Side-chain changes in a minibinder against a cotton Myb/SANT-like protein

The target is a Myb/SANT-like domain-containing protein from Gossypium.

Target sequence: MLEKVLPYAMLKAKPNLELRIRTLKKDWATVYDMLSGKENKKFGWDEHRQMVVAEDAVWNSYINSHKVADQFRHRSFPYYDQLTSIYAKD

Starting binder: SLIARVEAMSREEFRDYLNELLEQRRQLLAAAGEGGKRAIRRLFESRIEILTFINIEAVERAEAAAQ

Predicted complex (target, then binder):
């Protein structure tokens, strides 16, 4: 019974959770698009460092038209695998 | 409470719990007609998302305290 109303109770008990969810979901979508794009881009995923990896030329070409992605060039995203299991499965 | 239990889980314990939830979703999707699948996806996405972020915050807090 209580578990059927969990989303509402969780939001009331964790007032900053909604903002955190939106931020991390947006970040996840940015990284997901880099790694799953249909272009012949050579972005890889480094599981140890939890980072997107690519040669500088690949980065320079991509961020020229995808400026939001630049933030992940030197920053890990340690939630990528977990969030992919939630959002990418259909 | 479920929130308190999820907050107490390690990263590994929550991974097992998440896999159980995803398996429940898969079983319900497999049994559902096409009209019901959309509702099942929405219900589980919201629940799984919130619990996942609750555990993420709790684990980050525990890791920071251990430094």
């Amino acid at each position: 019974m209580l578990e059927k109303v969990l989303p509402y109770a969780m939001l009331k008990a964790k007032p900053n959770l909604e903002l955190r969810i939106r931020t991390l979901k947006k970040d996840w979508a940015t990284v997901y698009d880099m790694l799953s794009g249909k272009e012949n881009k050579k972005f890889g995923w480094d599981e140890h460092r939890q980072m997107v990896v690519a040669e500088d030329a690949v980065w320079n070409s991509y961020i020229n038209s995808h400026k939001v992605a630049d933030q992940f060039r030197h920053r890990s995203f340690p939630y990528y695998d977990q969030l992919t299991s939630i959002y990418a499965k259909d | 409470s479920l929130i308190a239990r999820v907050e107490a889980m390690s990263r590994e314990e929550f991974r097992d719990y998440l896999n159980e939830l995803l398996e429940q979703r898969r079983q319900l999707l497999a049994a559902a007609g096409e009209g019901g699948k959309r509702a099942i996806r929405r219900l589980f996405e919201s629940r799984i998302e919130i619990l996942t972020f609750i555990n993420i915050e709790a684990v980050e807090r525990a890791e920071a305290a251990a430094q």

Every structure and effect described here rests on a computer model's assessment of the interface, not on measurement.

Does changing the binder's I to S at position 3, R to E at position 41 and E to Y at position 60 give stronger binding than the start?

Prediction: No, binding weakens greatly, and the start remains the incumbent. Originally, binder I3 lies against target M10, binder R41 has no steady partner, and binder E60 forms a salt bridge with target R20 and a hydrogen bond with target Y79. The variant cannot be placed reliably, and no single change can be blamed.

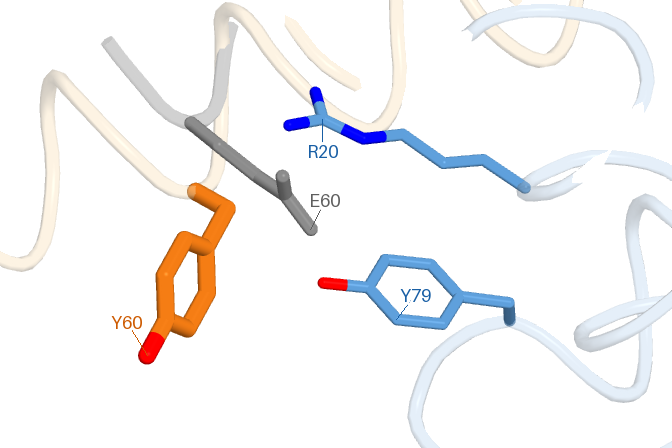
E to Y at position 60 near target R20 and Y79, with the old side chain gray, the new one orange and target residues blue. In every panel, a dashed line is a polar contact in that particular model; a bond that most other predictions lack is treated as absent in the text.

Does E to K at position 49 strengthen binding to the target?

Prediction: No, binding gets much weaker. E49, in the binder's third helix, rests on target I21 and Y87 and hydrogen-bonds to the latter. With lysine, no dependable arrangement emerges, perhaps because it cannot accept that bond.

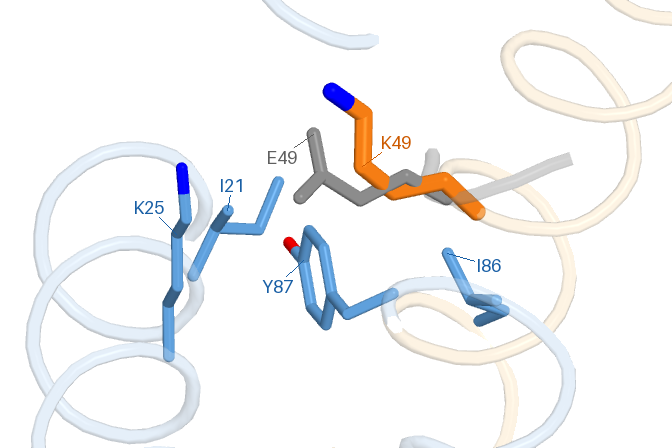
E to K at position 49, with target I21, K25, I86 and Y87.

Is F to V at position 53 neutral as far as binding goes?

Prediction: No, it is highly beneficial, and this design becomes the incumbent. The third-helix phenylalanine touches target I21, L24 and L83; valine keeps the first two and exchanges L83 for L17 and R20. Binder L18 and L22 now reach target Q82 and S85, suggesting that the smaller side chain lets the helices settle closer.

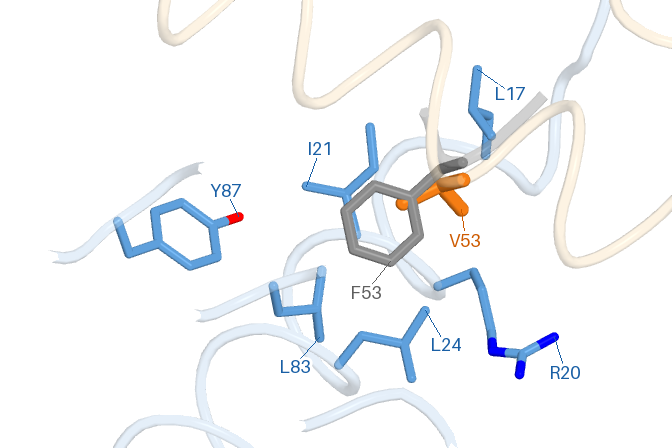
F to V at position 53, with target L17, R20, I21, L24 and L83.

A quick check on R to K at position 47: gain, loss, or wash?

Prediction: A wash, so arginine stays. This third-helix side chain shifts from target L2's neighbour in space, L6, to L2 itself, trading one leucine for another while keeping its positive charge.

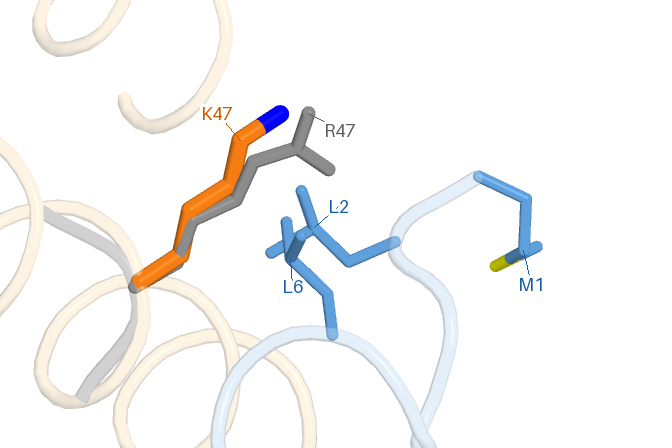
R to K at position 47, with target M1, L2 and L6.

Does I to T at position 50 bring stronger binding than the incumbent's?

Prediction: Yes, stronger binding results, and threonine is carried forward. Isoleucine here on the third helix contacts target P7 and M10, whereas threonine contacts M10 and I21. Binder E45 also picks up target Y87, and binder I54 target M10. Again, less bulk may improve the seating.

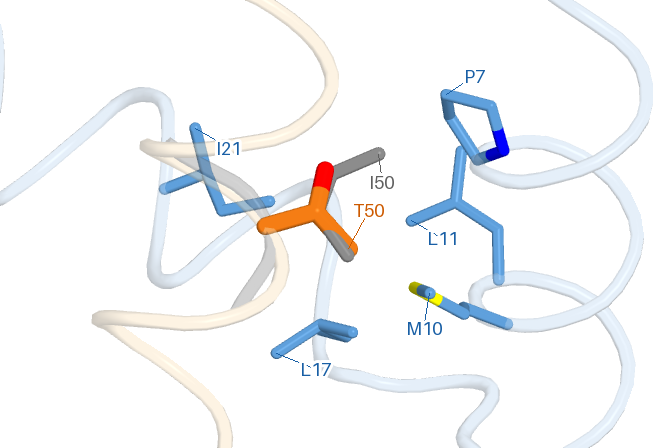
I to T at position 50, with target P7, M10 and I21.

Does E to F at position 45 strengthen binding?

Prediction: No, binding gets weaker. Binder E45, on the third helix, pairs with target K25 and leans on Y87. Phenylalanine covers target I86 and Y87 but gives up the salt bridge, while binder L22 and T50 lose target S85 and I21, respectively. This site may prefer a flexible, charged side chain to a rigid ring.

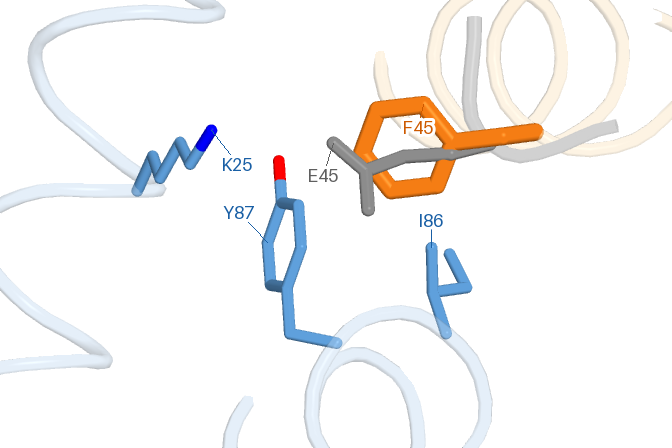
E to F at position 45, with target K25, I86 and Y87.

Is L to E at position 22 a neutral change?

Prediction: No, it is detrimental. L22, in the binder's second helix, sits against target S85, while glutamate finds no lasting partner. Binder L18 also loses target Q82, and binder E45 loses target K25 and Y87, so leucine probably helps seat this whole side.

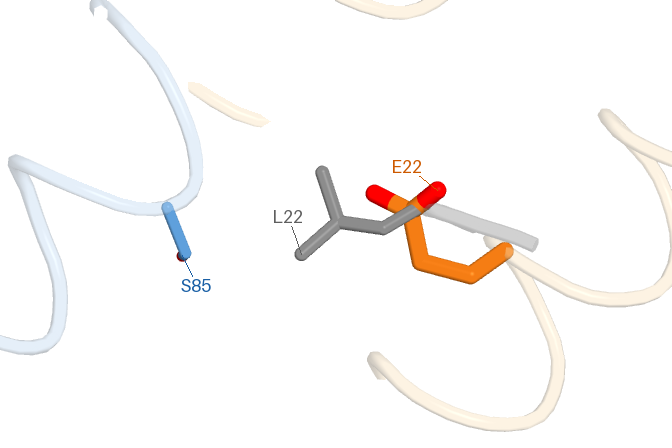
L to E at position 22, with target S85.

What about R to E at position 42: gain, loss, or wash?

Prediction: A wash, and the change is not kept. Neither side chain at this third-helix position holds on to the target, which probably explains why reversing the charge matters so little.

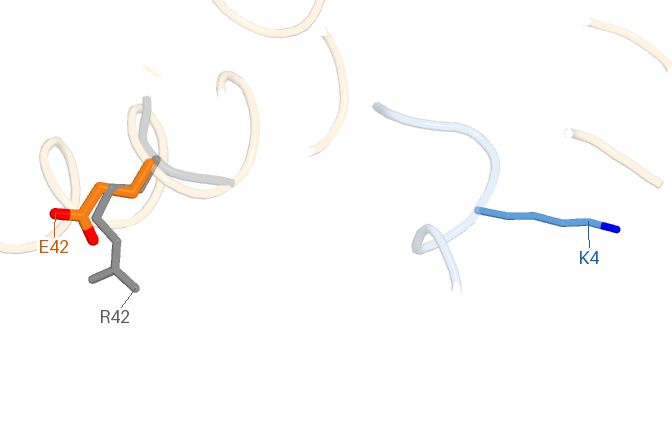
R to E at position 42, with target K4.

Does E to G at position 57 give tighter binding than the incumbent's?

Prediction: No, binding weakens. Binder E57 both lies along target R20 and forms a salt bridge with it. Glycine does neither, and its flexibility may also loosen the third helix.

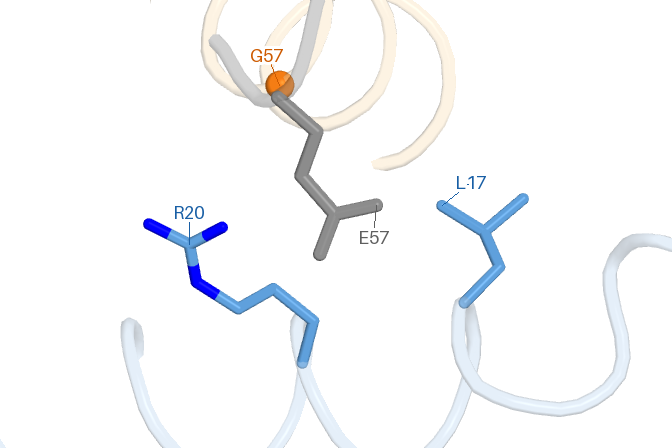
E to G at position 57, with target L17 and R20.

Does E to D at position 57 strengthen binding?

Prediction: No, binding gets weaker. Aspartate preserves the salt bridge with target R20 but, being one carbon shorter, no longer nestles against it. Reach appears to matter as well as charge.

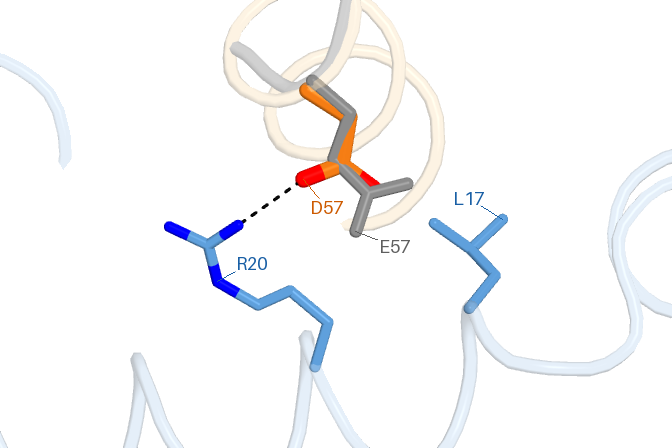
E to D at position 57, with target L17 and R20.

Is it neutral to combine L to Y at position 18, L to K at position 43 and I to N at position 56?

Prediction: No, it is severely detrimental. In the incumbent, binder L18 meets target Q82, binder L43 meets target L2, and binder I56 meets target L24 and Y79. The variant has no trustworthy placement. Added bulk, charge or polarity could each disturb this packing, but their effects cannot be separated.

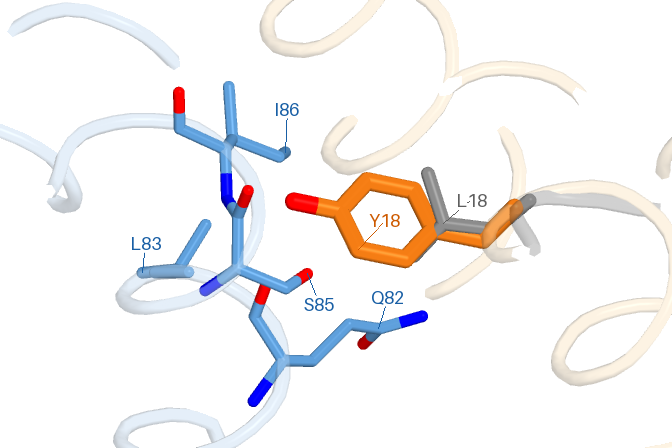
L to Y at position 18, overlaid on the earlier design's pose, with target Q82, L83, S85 and I86.

Now L to H at position 22: gain, loss, or wash?

Prediction: A loss. Histidine only grazes target S85, where leucine sits firmly, and binder L18 again parts from target Q82. Like the glutamate result, this suggests a preference for a nonpolar side chain here.

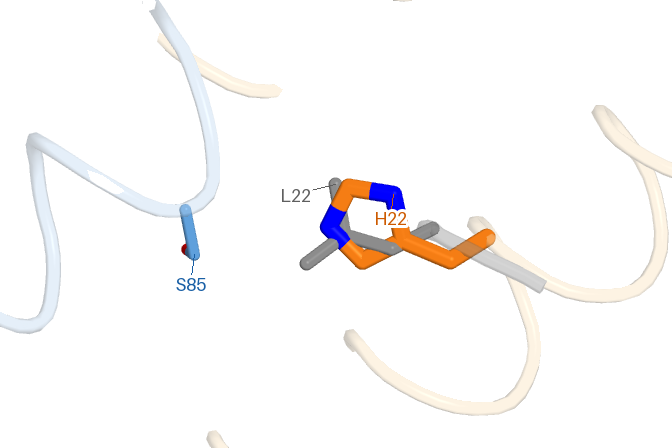
L to H at position 22, with target S85.

Does R to E at position 47 bring stronger binding than the incumbent's?

Prediction: No, binding roughly matches, and the incumbent stays. Arginine by now only brushes target L2, L6 and P7, and glutamate brushes P7 alone. The binder shifts, its T50 leaving target I21 and its L51 and I54 leaving target M10, so those contacts seem dispensable.

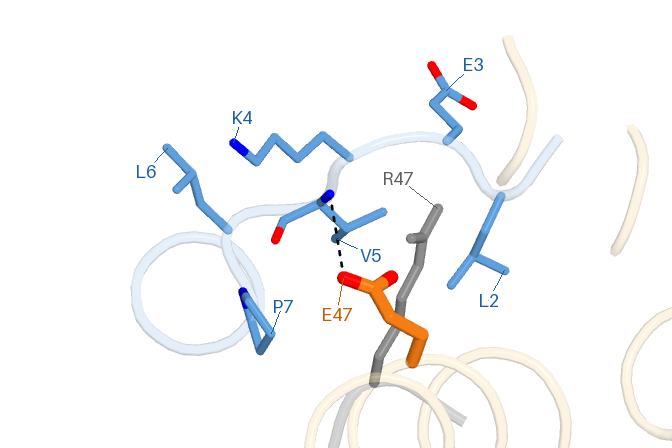
R to E at position 47, with target L2, L6 and P7.

Do L to Y at position 43, E to D at position 49 and L to G at position 51 together strengthen binding?

Prediction: No, binding gets far weaker. Beforehand, binder L43 touches target L2, binder E49 engages target I21 and Y87, and binder L51 touches target M10. Afterwards, the complex is too uncertain to read. Aspartate may fall short of Y87, or glycine may destabilize the helix, but neither is tested alone.

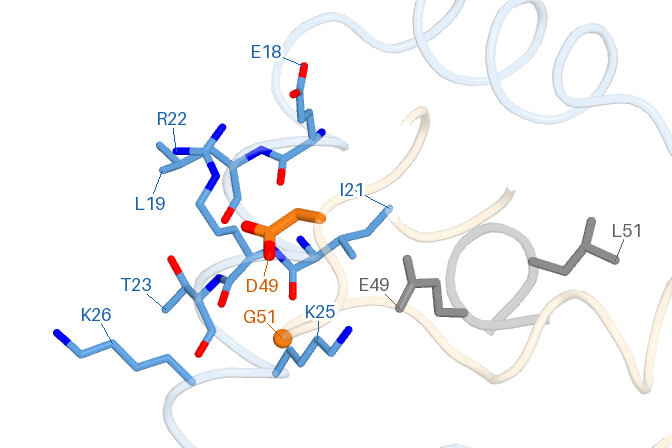
E to D at position 49 and L to G at position 51, overlaid on the earlier design's pose, with target I21, R22 and K25 among those drawn.

Are L to F at position 43, E to R at position 45 and R to L at position 47 neutral together?

Prediction: No, they are beneficial, and all three are kept. Binder F43 adds target V5 to leucine's contact with L2. Binder R45 gives up the salt bridge to target K25 and lies across I86 and Y87, while binder L47 just skims target V5. The binder repositions, bringing F14, R15 and L18 of its second helix onto target Y79, although its T52 leaves target Q82 and I86. The new packing may outweigh the losses, but the credit belongs to the set.

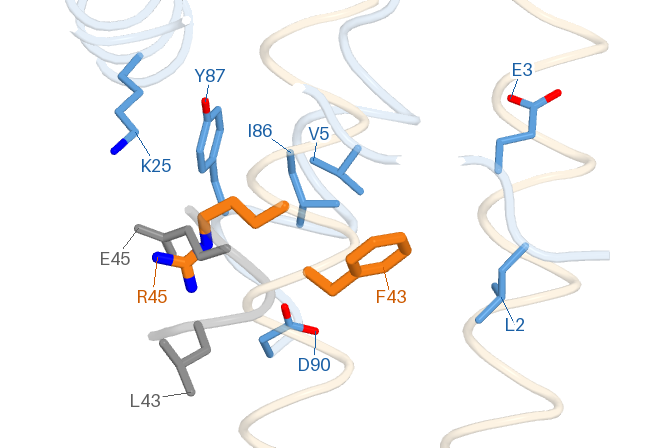
E to R at position 45 and L to F at position 43, with target L2, V5, K25, I86 and Y87.

A quick check on F to Y at position 14: gain, loss, or wash?

Prediction: A large loss. Binder F14 presses on target Y79, whereas tyrosine scarcely reaches target Q82. The binder moves, and its R15 and L18 also leave Y79. The added hydroxyl probably fits poorly in this cluster.

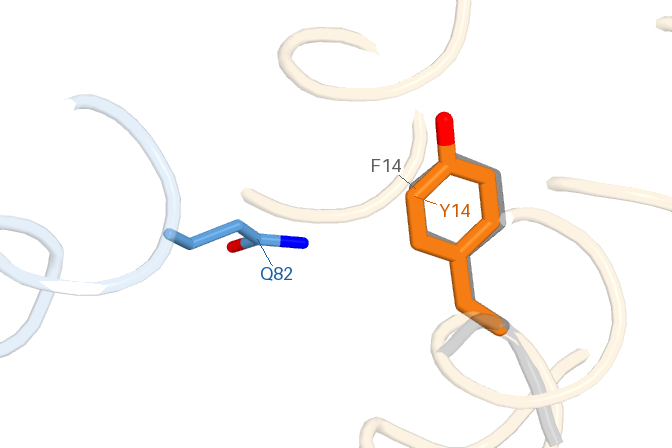
F to Y at position 14, with the old binder overlaid on the new pose and target Q82 drawn.

The best design overall, predicted to bind far better than the start, carries F43, R45, L47, T50 and V53.

Final binder: SLIARVEAMSREEFRDYLNELLEQRRQLLAAAGEGGKRAIRRFFRSLIETLTVINIEAVERAEAAAQ

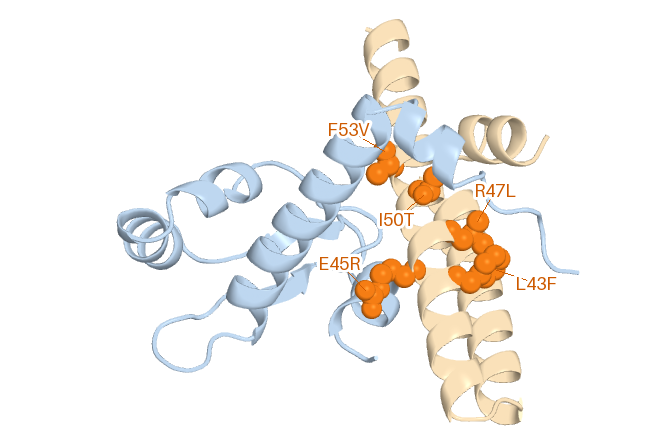
The whole final complex, with the target pale blue, the binder pale orange and side chains that differ from the start as orange spheres.

So what does this target want? On the binder's third helix, the predictions favor compact side chains: valine at 53 against target R20, I21 and L24, and threonine at 50. They favor glutamate at 49 to hydrogen-bond with target Y87, and glutamate's full length at 57 to engage target R20. Binder F43, R45 and L47 are favored as a group, with the ring on target L2 and V5 and the arginine on target I86 and Y87. On the second helix, they favor phenylalanine at 14 against target Y79, which binder L18, T52 and I56 also touch, and leucine at 22 against target Q82 and S85.

Binder positions 42 and 47 appear to tolerate either charge. The predictions argue against lysine at 49, a bulky ring at 53, phenylalanine alone at 45, a shortened side chain at 57, polar replacements at 22 and an added hydroxyl at 14.